The target is a bacterial hemerythrin-like domain-containing protein, possibly a single domain of a longer chain. Its site is a helical surface where a strip of hydrophobic side chains runs between charged ones.

Target sequence: MTNNHKFVWNDSYSVKVPVLDEQHKKFFDIAKHISDLPDNRDYSSFRKSLILTIVELARYALNSLRYEEEFLIKHNCNECEEHCAFHDRFREKVKDLLKRACDEKEDIHKLSDEVSAFAENWITYHIAYVDKKCIDNMIIDKANNF

Starting minibinder, 64 residues: QKEETEKSEERFYKAFERIFEKMKELKNKDDDGGDDDPDEGRAIRLAERFWSAFDAYDELYRAA

Structure prediction before any mutation:
Amino acid sequence: MTNNHKFVWNDSYSVKVPVLDEQHKKFFDIAKHISDLPDNRDYSSFRKSLILTIVELARYALNSLRYEEEFLIKHNCNECEEHCAFHDRFREKVKDLLKRACDEKEDIHKLSDEVSAFAENWITYHIAYVDKKCIDNMIIDKANNF
Amino acid sequence: QKEETEKSEERFYKAFERIFEKMKELKNKDDDGGDDDPDEGRAIRLAERFWSAFDAYDELYRAA
């Protein structure tokens, strides 16, 4: 039995904005589903399960990343353009992963490892550092203008 | 113009959710019939539809 607690939310990830924290928690759930693929293989094709998890990443980009972009724009965040560029790279990566998951020539298990690494890097770098830094700066700027 | 964009976005969301739910159904159906090959092909076709819609949506709403 493997330890499934690797991608568990805690308050150190909080950006102090509840609606954004809730969306980041959804990504942690997706990362957990990706992490569980090798250990929670059901009786269906591994490819079907991998495709579904990549589609979950795409849904995250459609809903949560878009929301965050609009939030930063509304609050005149100076780093919005750079932030949106990170989100564009997320969308491009997800399109690549999904196309490759449908390709018969692709090593589907190696691709699964790549998807897992992508989710881990998104948490450890983008959520834990980039988002937090951007939102912290925005909150500080608002406090200084009062 | 803005309302046209929002209506297009809503249509994409609805299509994405519909495809996602069908894929979840395929994942959950593998236990009964001993049917292992048609479901994979169907999942791939659904994923290709999702990819095409996602690519069109992303190109339409990508910041210029």

All structures here are predicted, and each verdict on binding is computed from their interfaces rather than measured.

The binder has two helices joined by a loop. Its first helix lies along the target's Leu52, Val55, Arg59 and Leu62, while its second reaches Ala58, Leu62, Lys95, Leu98 and Cys102. Each design is built from, and compared with, the best one so far, called the reference. Every swap is on the binder.

Histidine in place of Leu26 is expected to weaken the complex. The leucine, at the end of the first helix, only grazes target Lys48, and with histidine the binder cannot be placed reliably. So faint a contact does not explain the loss.

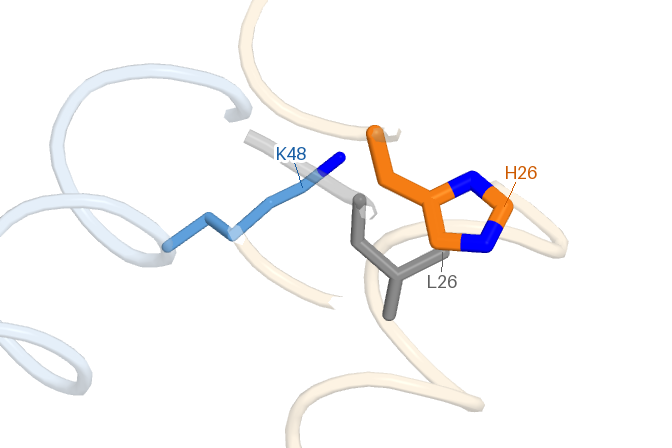
Histidine in place of Leu26 near Lys48, with the old side chain gray, the new one orange and target residues blue. These views use one predicted model apiece and draw its polar contacts as dashes; the discussion ignores those that don't recur across predictions.

With proline in place of Asp30, predicted affinity roughly matches the reference, which stays. This loop aspartate merely brushes target Lys48, and proline makes no lasting contact, so there is probably little to lose here.

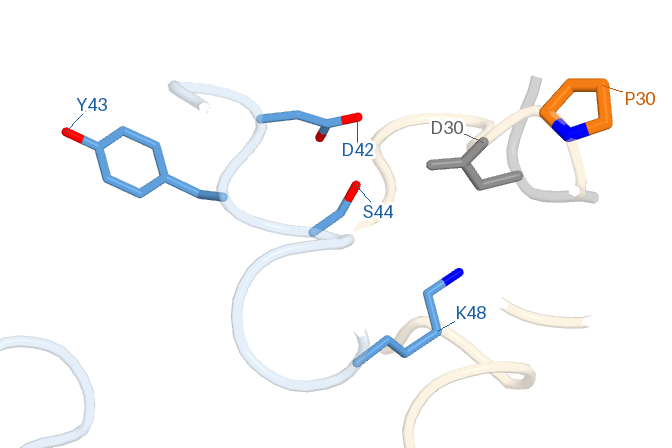
Proline in place of Asp30, with target Asp42, Tyr43, Ser44 and Lys48.

The design with aspartate in place of Tyr57 is predicted to bind less avidly. The tyrosine rests against target Leu62 from the second helix, and without it no dependable arrangement emerges. A short, charged side chain is probably poor cover for that leucine.

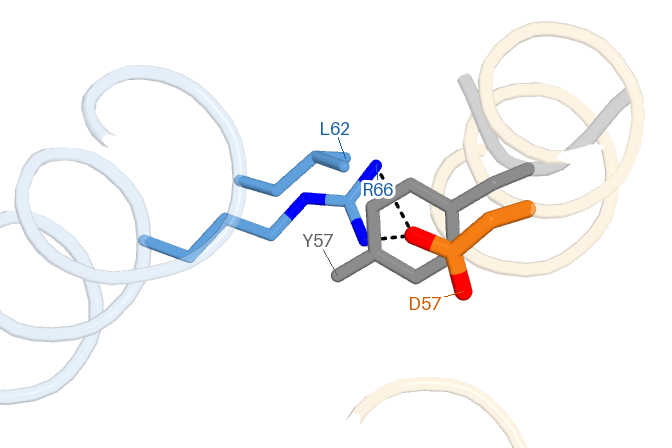
Aspartate in place of Tyr57, with target Leu62 and Arg66.

Valine in place of Ala47 is modelled as worse than the reference. The alanine, in the second helix, lightly meets target Ile51, Leu98 and Cys102, whereas valine leaves the binder's position uncertain. The space may be too tight for a branched side chain, which also suits a helix less well.

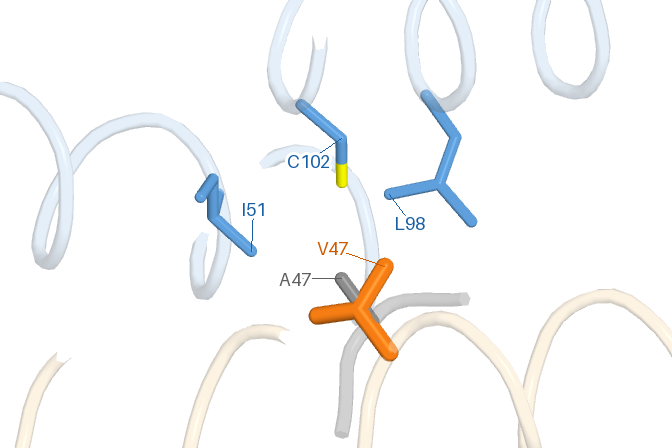
Valine in place of Ala47, with target Ile51, Leu98 and Cys102.

With methionine in place of Lys24, predicted binding improves, and this design becomes the reference. The lysine lies against target Leu52 from the first helix, while methionine only skims Glu56. Binder Lys27 gains a salt bridge to Glu56, though Phe20 and Met23 lose contact with target Leu52 and Ile51, respectively. The benefit may come from this rearrangement more than from methionine's own contact.

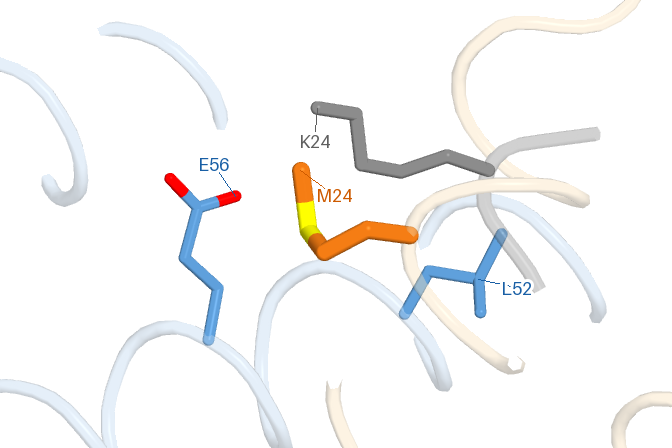
Methionine in place of Lys24, with target Leu52 and Glu56.

Putting leucine in place of Asp55 is expected to make binding weaker. Leucine still touches target Lys95 from the second helix but cannot form the aspartate's salt bridge, and binder Trp51 loses its hydrogen bond to that lysine's backbone. Nonpolar contact seems a poor substitute for the charge pair.

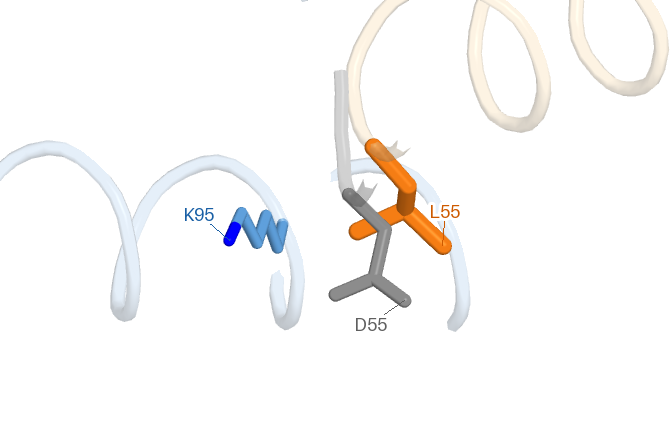
Leucine in place of Asp55, with target Lys95.

Asparagine in place of Lys27 is predicted to weaken the complex. From the loop, the lysine leans on target Leu52 and pairs with Glu56, and with asparagine no binding mode can be trusted. A short, neutral side chain probably does neither job.

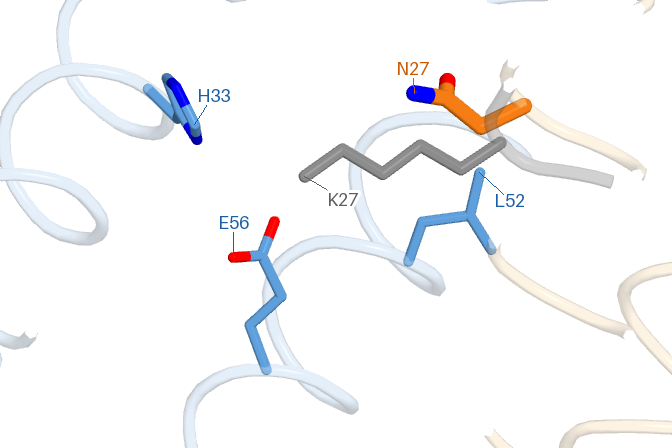
Asparagine in place of Lys27, with target His33, Leu52 and Glu56.

With valine in place of Ile44, tyrosine in place of Phe50 and leucine in place of Trp51, computed affinity rises, and all three second-helix swaps enter the reference. Valine keeps the contact with target Cys102. Tyrosine retains Val55 and Ala58 but trades Leu98 for Leu62. Leucine lies along Lys95 and Lys99, giving up the tryptophan's hydrogen bond and its contact with Leu98.

Elsewhere, binder Leu26 gains a backbone hydrogen bond to target Lys48, and binder Glu48 reaches Cys102, while salt bridges to target Glu56, Asp88 and Arg91 disappear. The helix may sit better overall, but no single swap can be credited.

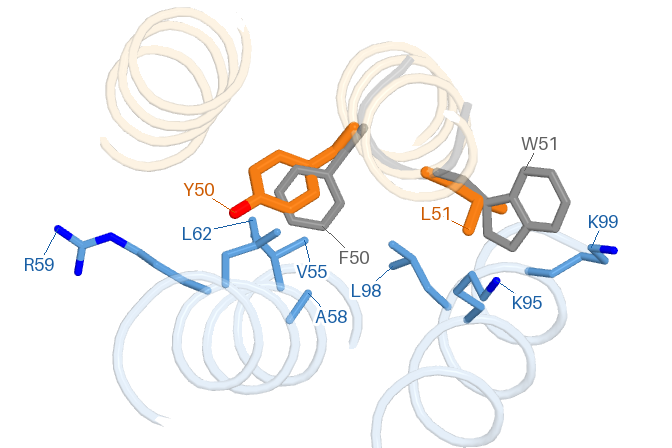
Tyrosine in place of Phe50 and leucine in place of Trp51, with target Val55, Ala58, Leu62, Lys95, Leu98 and Lys99.

The design with tyrosine in place of Phe20 is predicted to bind more avidly and takes over as the reference. Its ring, in the first helix, stays against target Val55 and Arg59 and now also meets Glu56, with which it forms a hydrogen bond. A hydroxyl plausibly suits this border between nonpolar and charged surface.

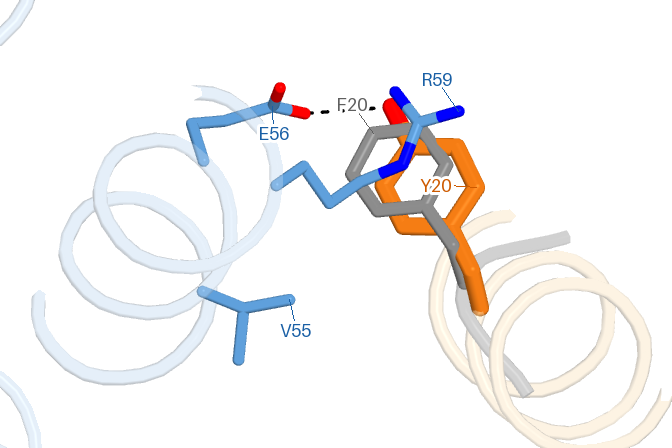
Tyrosine in place of Phe20, with target Val55, Glu56 and Arg59.

Asparagine in place of Met23 is modelled as far worse than the reference. The methionine covers target Leu52 and Val55 from the first helix, whereas asparagine just grazes Arg59. The binder shifts, breaking the links from its Glu9 to target Arg66 and from its Tyr13 to Leu62. The long nonpolar side chain appears to keep the helix in register.

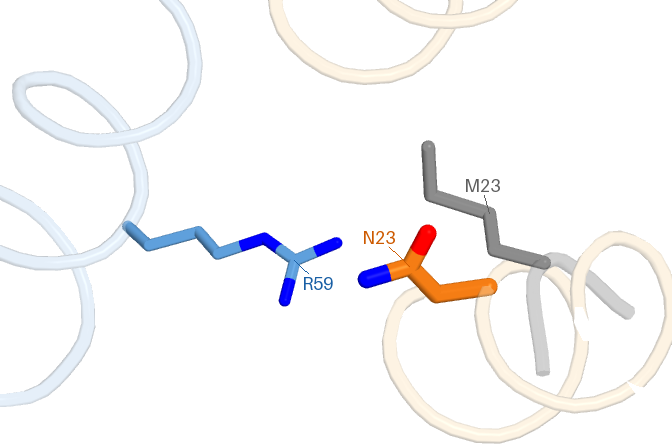
Asparagine in place of Met23 near target Arg59, with the old binder laid onto the new pose.

With tyrosine in place of Glu9, predicted binding holds about steady, and the swap is not kept. Early in the first helix, the glutamate forms a salt bridge with target Arg66, while tyrosine finds no stable partner. Binder Asp58 pairs with the arginine instead, which may compensate.

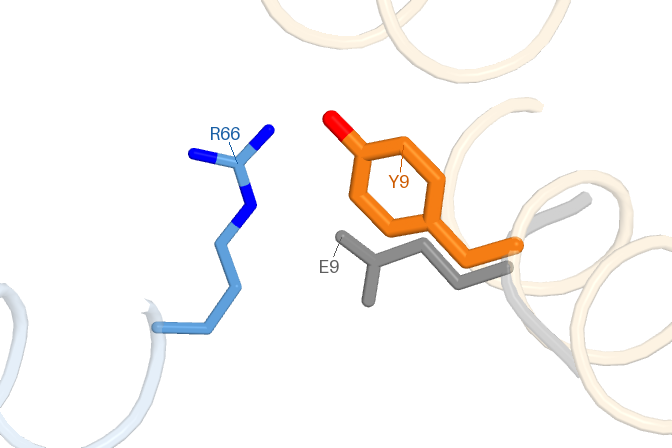
Tyrosine in place of Glu9, with target Arg66.

Putting arginine in place of Lys27 is expected to make binding tighter, and it joins the reference. The lysine by now contacts only target Leu52. Arginine keeps that contact and restores the salt bridge to Glu56, while binder Glu17 gains a hydrogen bond to target Asn63. Taken with the asparagine result, this suggests that reach and positive charge matter here.

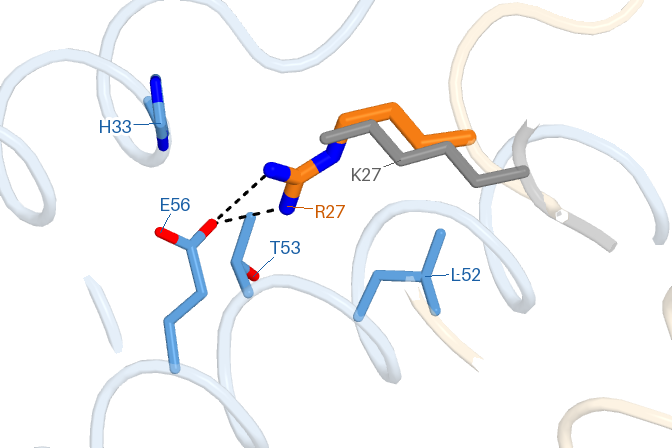
Arginine in place of Lys27, with target His33, Leu52, Thr53 and Glu56.

Together, leucine in place of Tyr13, alanine in place of Val44 and phenylalanine in place of Asp55 are expected to weaken the complex. The tyrosine, in the first helix, lies against target Leu62 and Arg66, hydrogen bonding to the former's backbone and to the latter, but leucine only brushes Arg66. Alanine meets Arg47, Ile51 and Cys102 faintly, and phenylalanine touches Lys95 without a salt bridge. That last loss echoes the earlier leucine at position 55, though the blame cannot be apportioned.

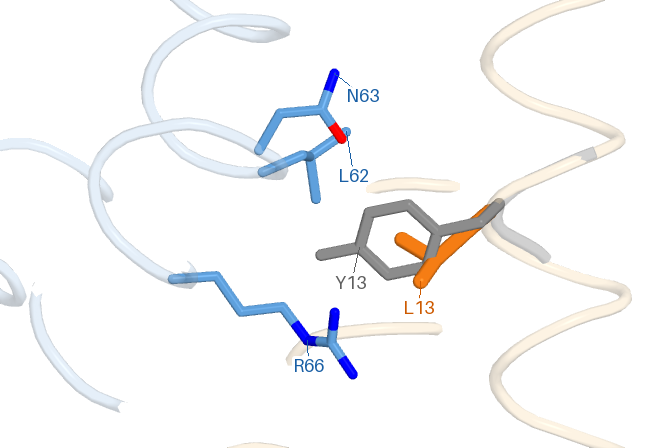
Leucine in place of Tyr13, with target Leu62, Asn63 and Arg66.

With methionine in place of Glu17, aspartate in place of Ala47 and histidine in place of Asp55, predicted affinity falls far below the reference. No reliable complex is modelled. The swaps remove the first-helix glutamate's bonds to target Arg59 and Asn63, put a charge where alanine meets Leu98, and take away an acidic partner of Lys95. Any of these could contribute.

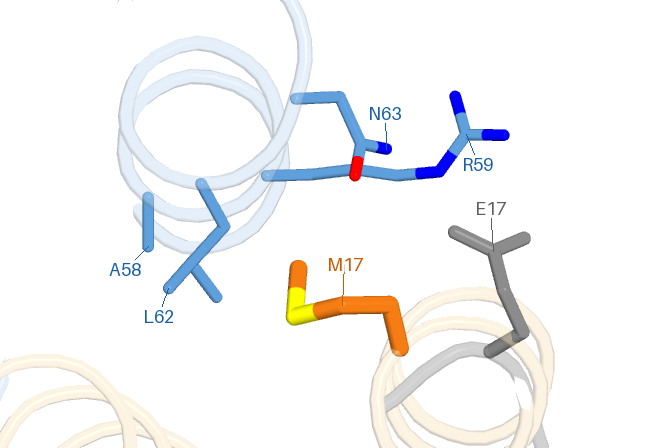
Methionine in place of Glu17, laid onto the earlier design's pose, with target Ala58, Arg59, Leu62 and Asn63.

The design with leucine in place of Phe16 is predicted to bind about as well as the reference, which is retained. Both side chains meet target Leu62 from the first helix, so a ring seems unnecessary. Nearby, binder Tyr13 moves its hydrogen bonding to target Asn63, and binder Asp58 replaces Glu9 as the salt-bridge partner of Arg66.

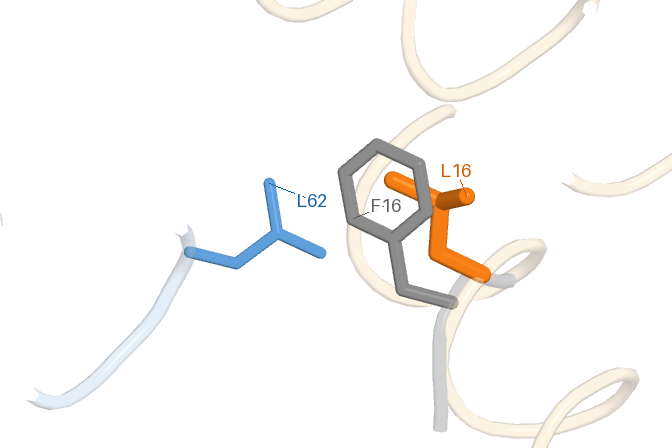
Leucine in place of Phe16, with target Leu62.

Leucine in place of Tyr50 is modelled as worse than the reference. The tyrosine spans target Val55, Ala58 and Leu62, but leucine reaches only Val55, and binder Tyr57 also loses Leu62. New contacts from binder Phe12 and Phe16 apparently do not make up for the ring's breadth.

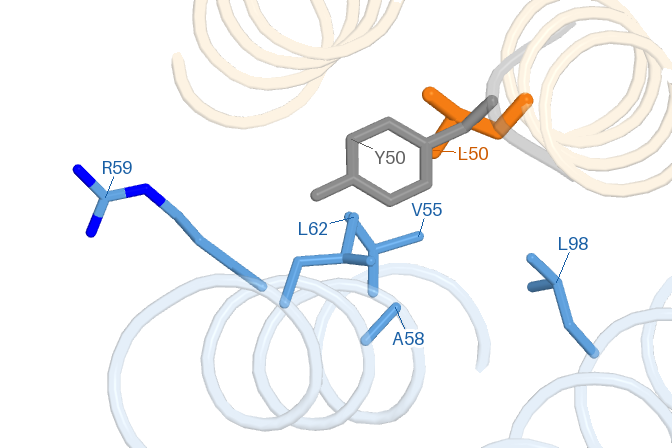
Leucine in place of Tyr50, with target Val55, Ala58, Arg59, Leu62 and Leu98.

The best design overall carries Tyr20, Met24, Arg27, Val44, Tyr50 and Leu51. It is predicted to bind far better than the start, and its interface is modelled with confidence.

Final sequence: QKEETEKSEERFYKAFERIYEKMMELRNKDDDGGDDDPDEGRAVRLAERYLSAFDAYDELYRAA

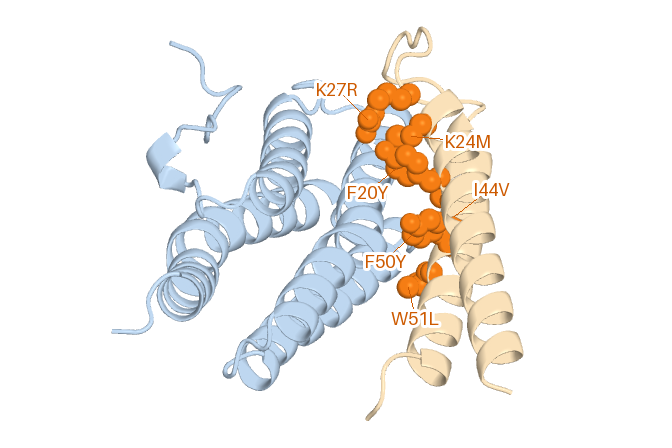
The whole final complex, with the target pale blue, the binder pale orange and side chains that differ from the start as orange spheres.

The predictions favor broad nonpolar cover of the target's Leu52, Val55, Ala58 and Leu62. On the binder, that means methionine at 23, aromatic rings at 50 and 57, and phenylalanine or leucine at 16. Met24 and Phe54 also meet this strip in the final model, although position 54 is never varied. Alanine is preferred at 47, facing target Leu98.

Around the strip, the predictions favor polar partners: tyrosine at 20 and arginine at 27 beside target Glu56, and aspartate at 55 for Lys95. Binder Tyr13 and Glu17 bond to the target's edge and are reasonable to keep, but are changed only alongside other swaps. Positions 9 and 30 tolerate the swaps tried. The changes to avoid are short polar side chains at 23, 27 and 57, histidine at 26, anything bulkier at 47, a smaller side chain at 50 and loss of the negative charge at 55.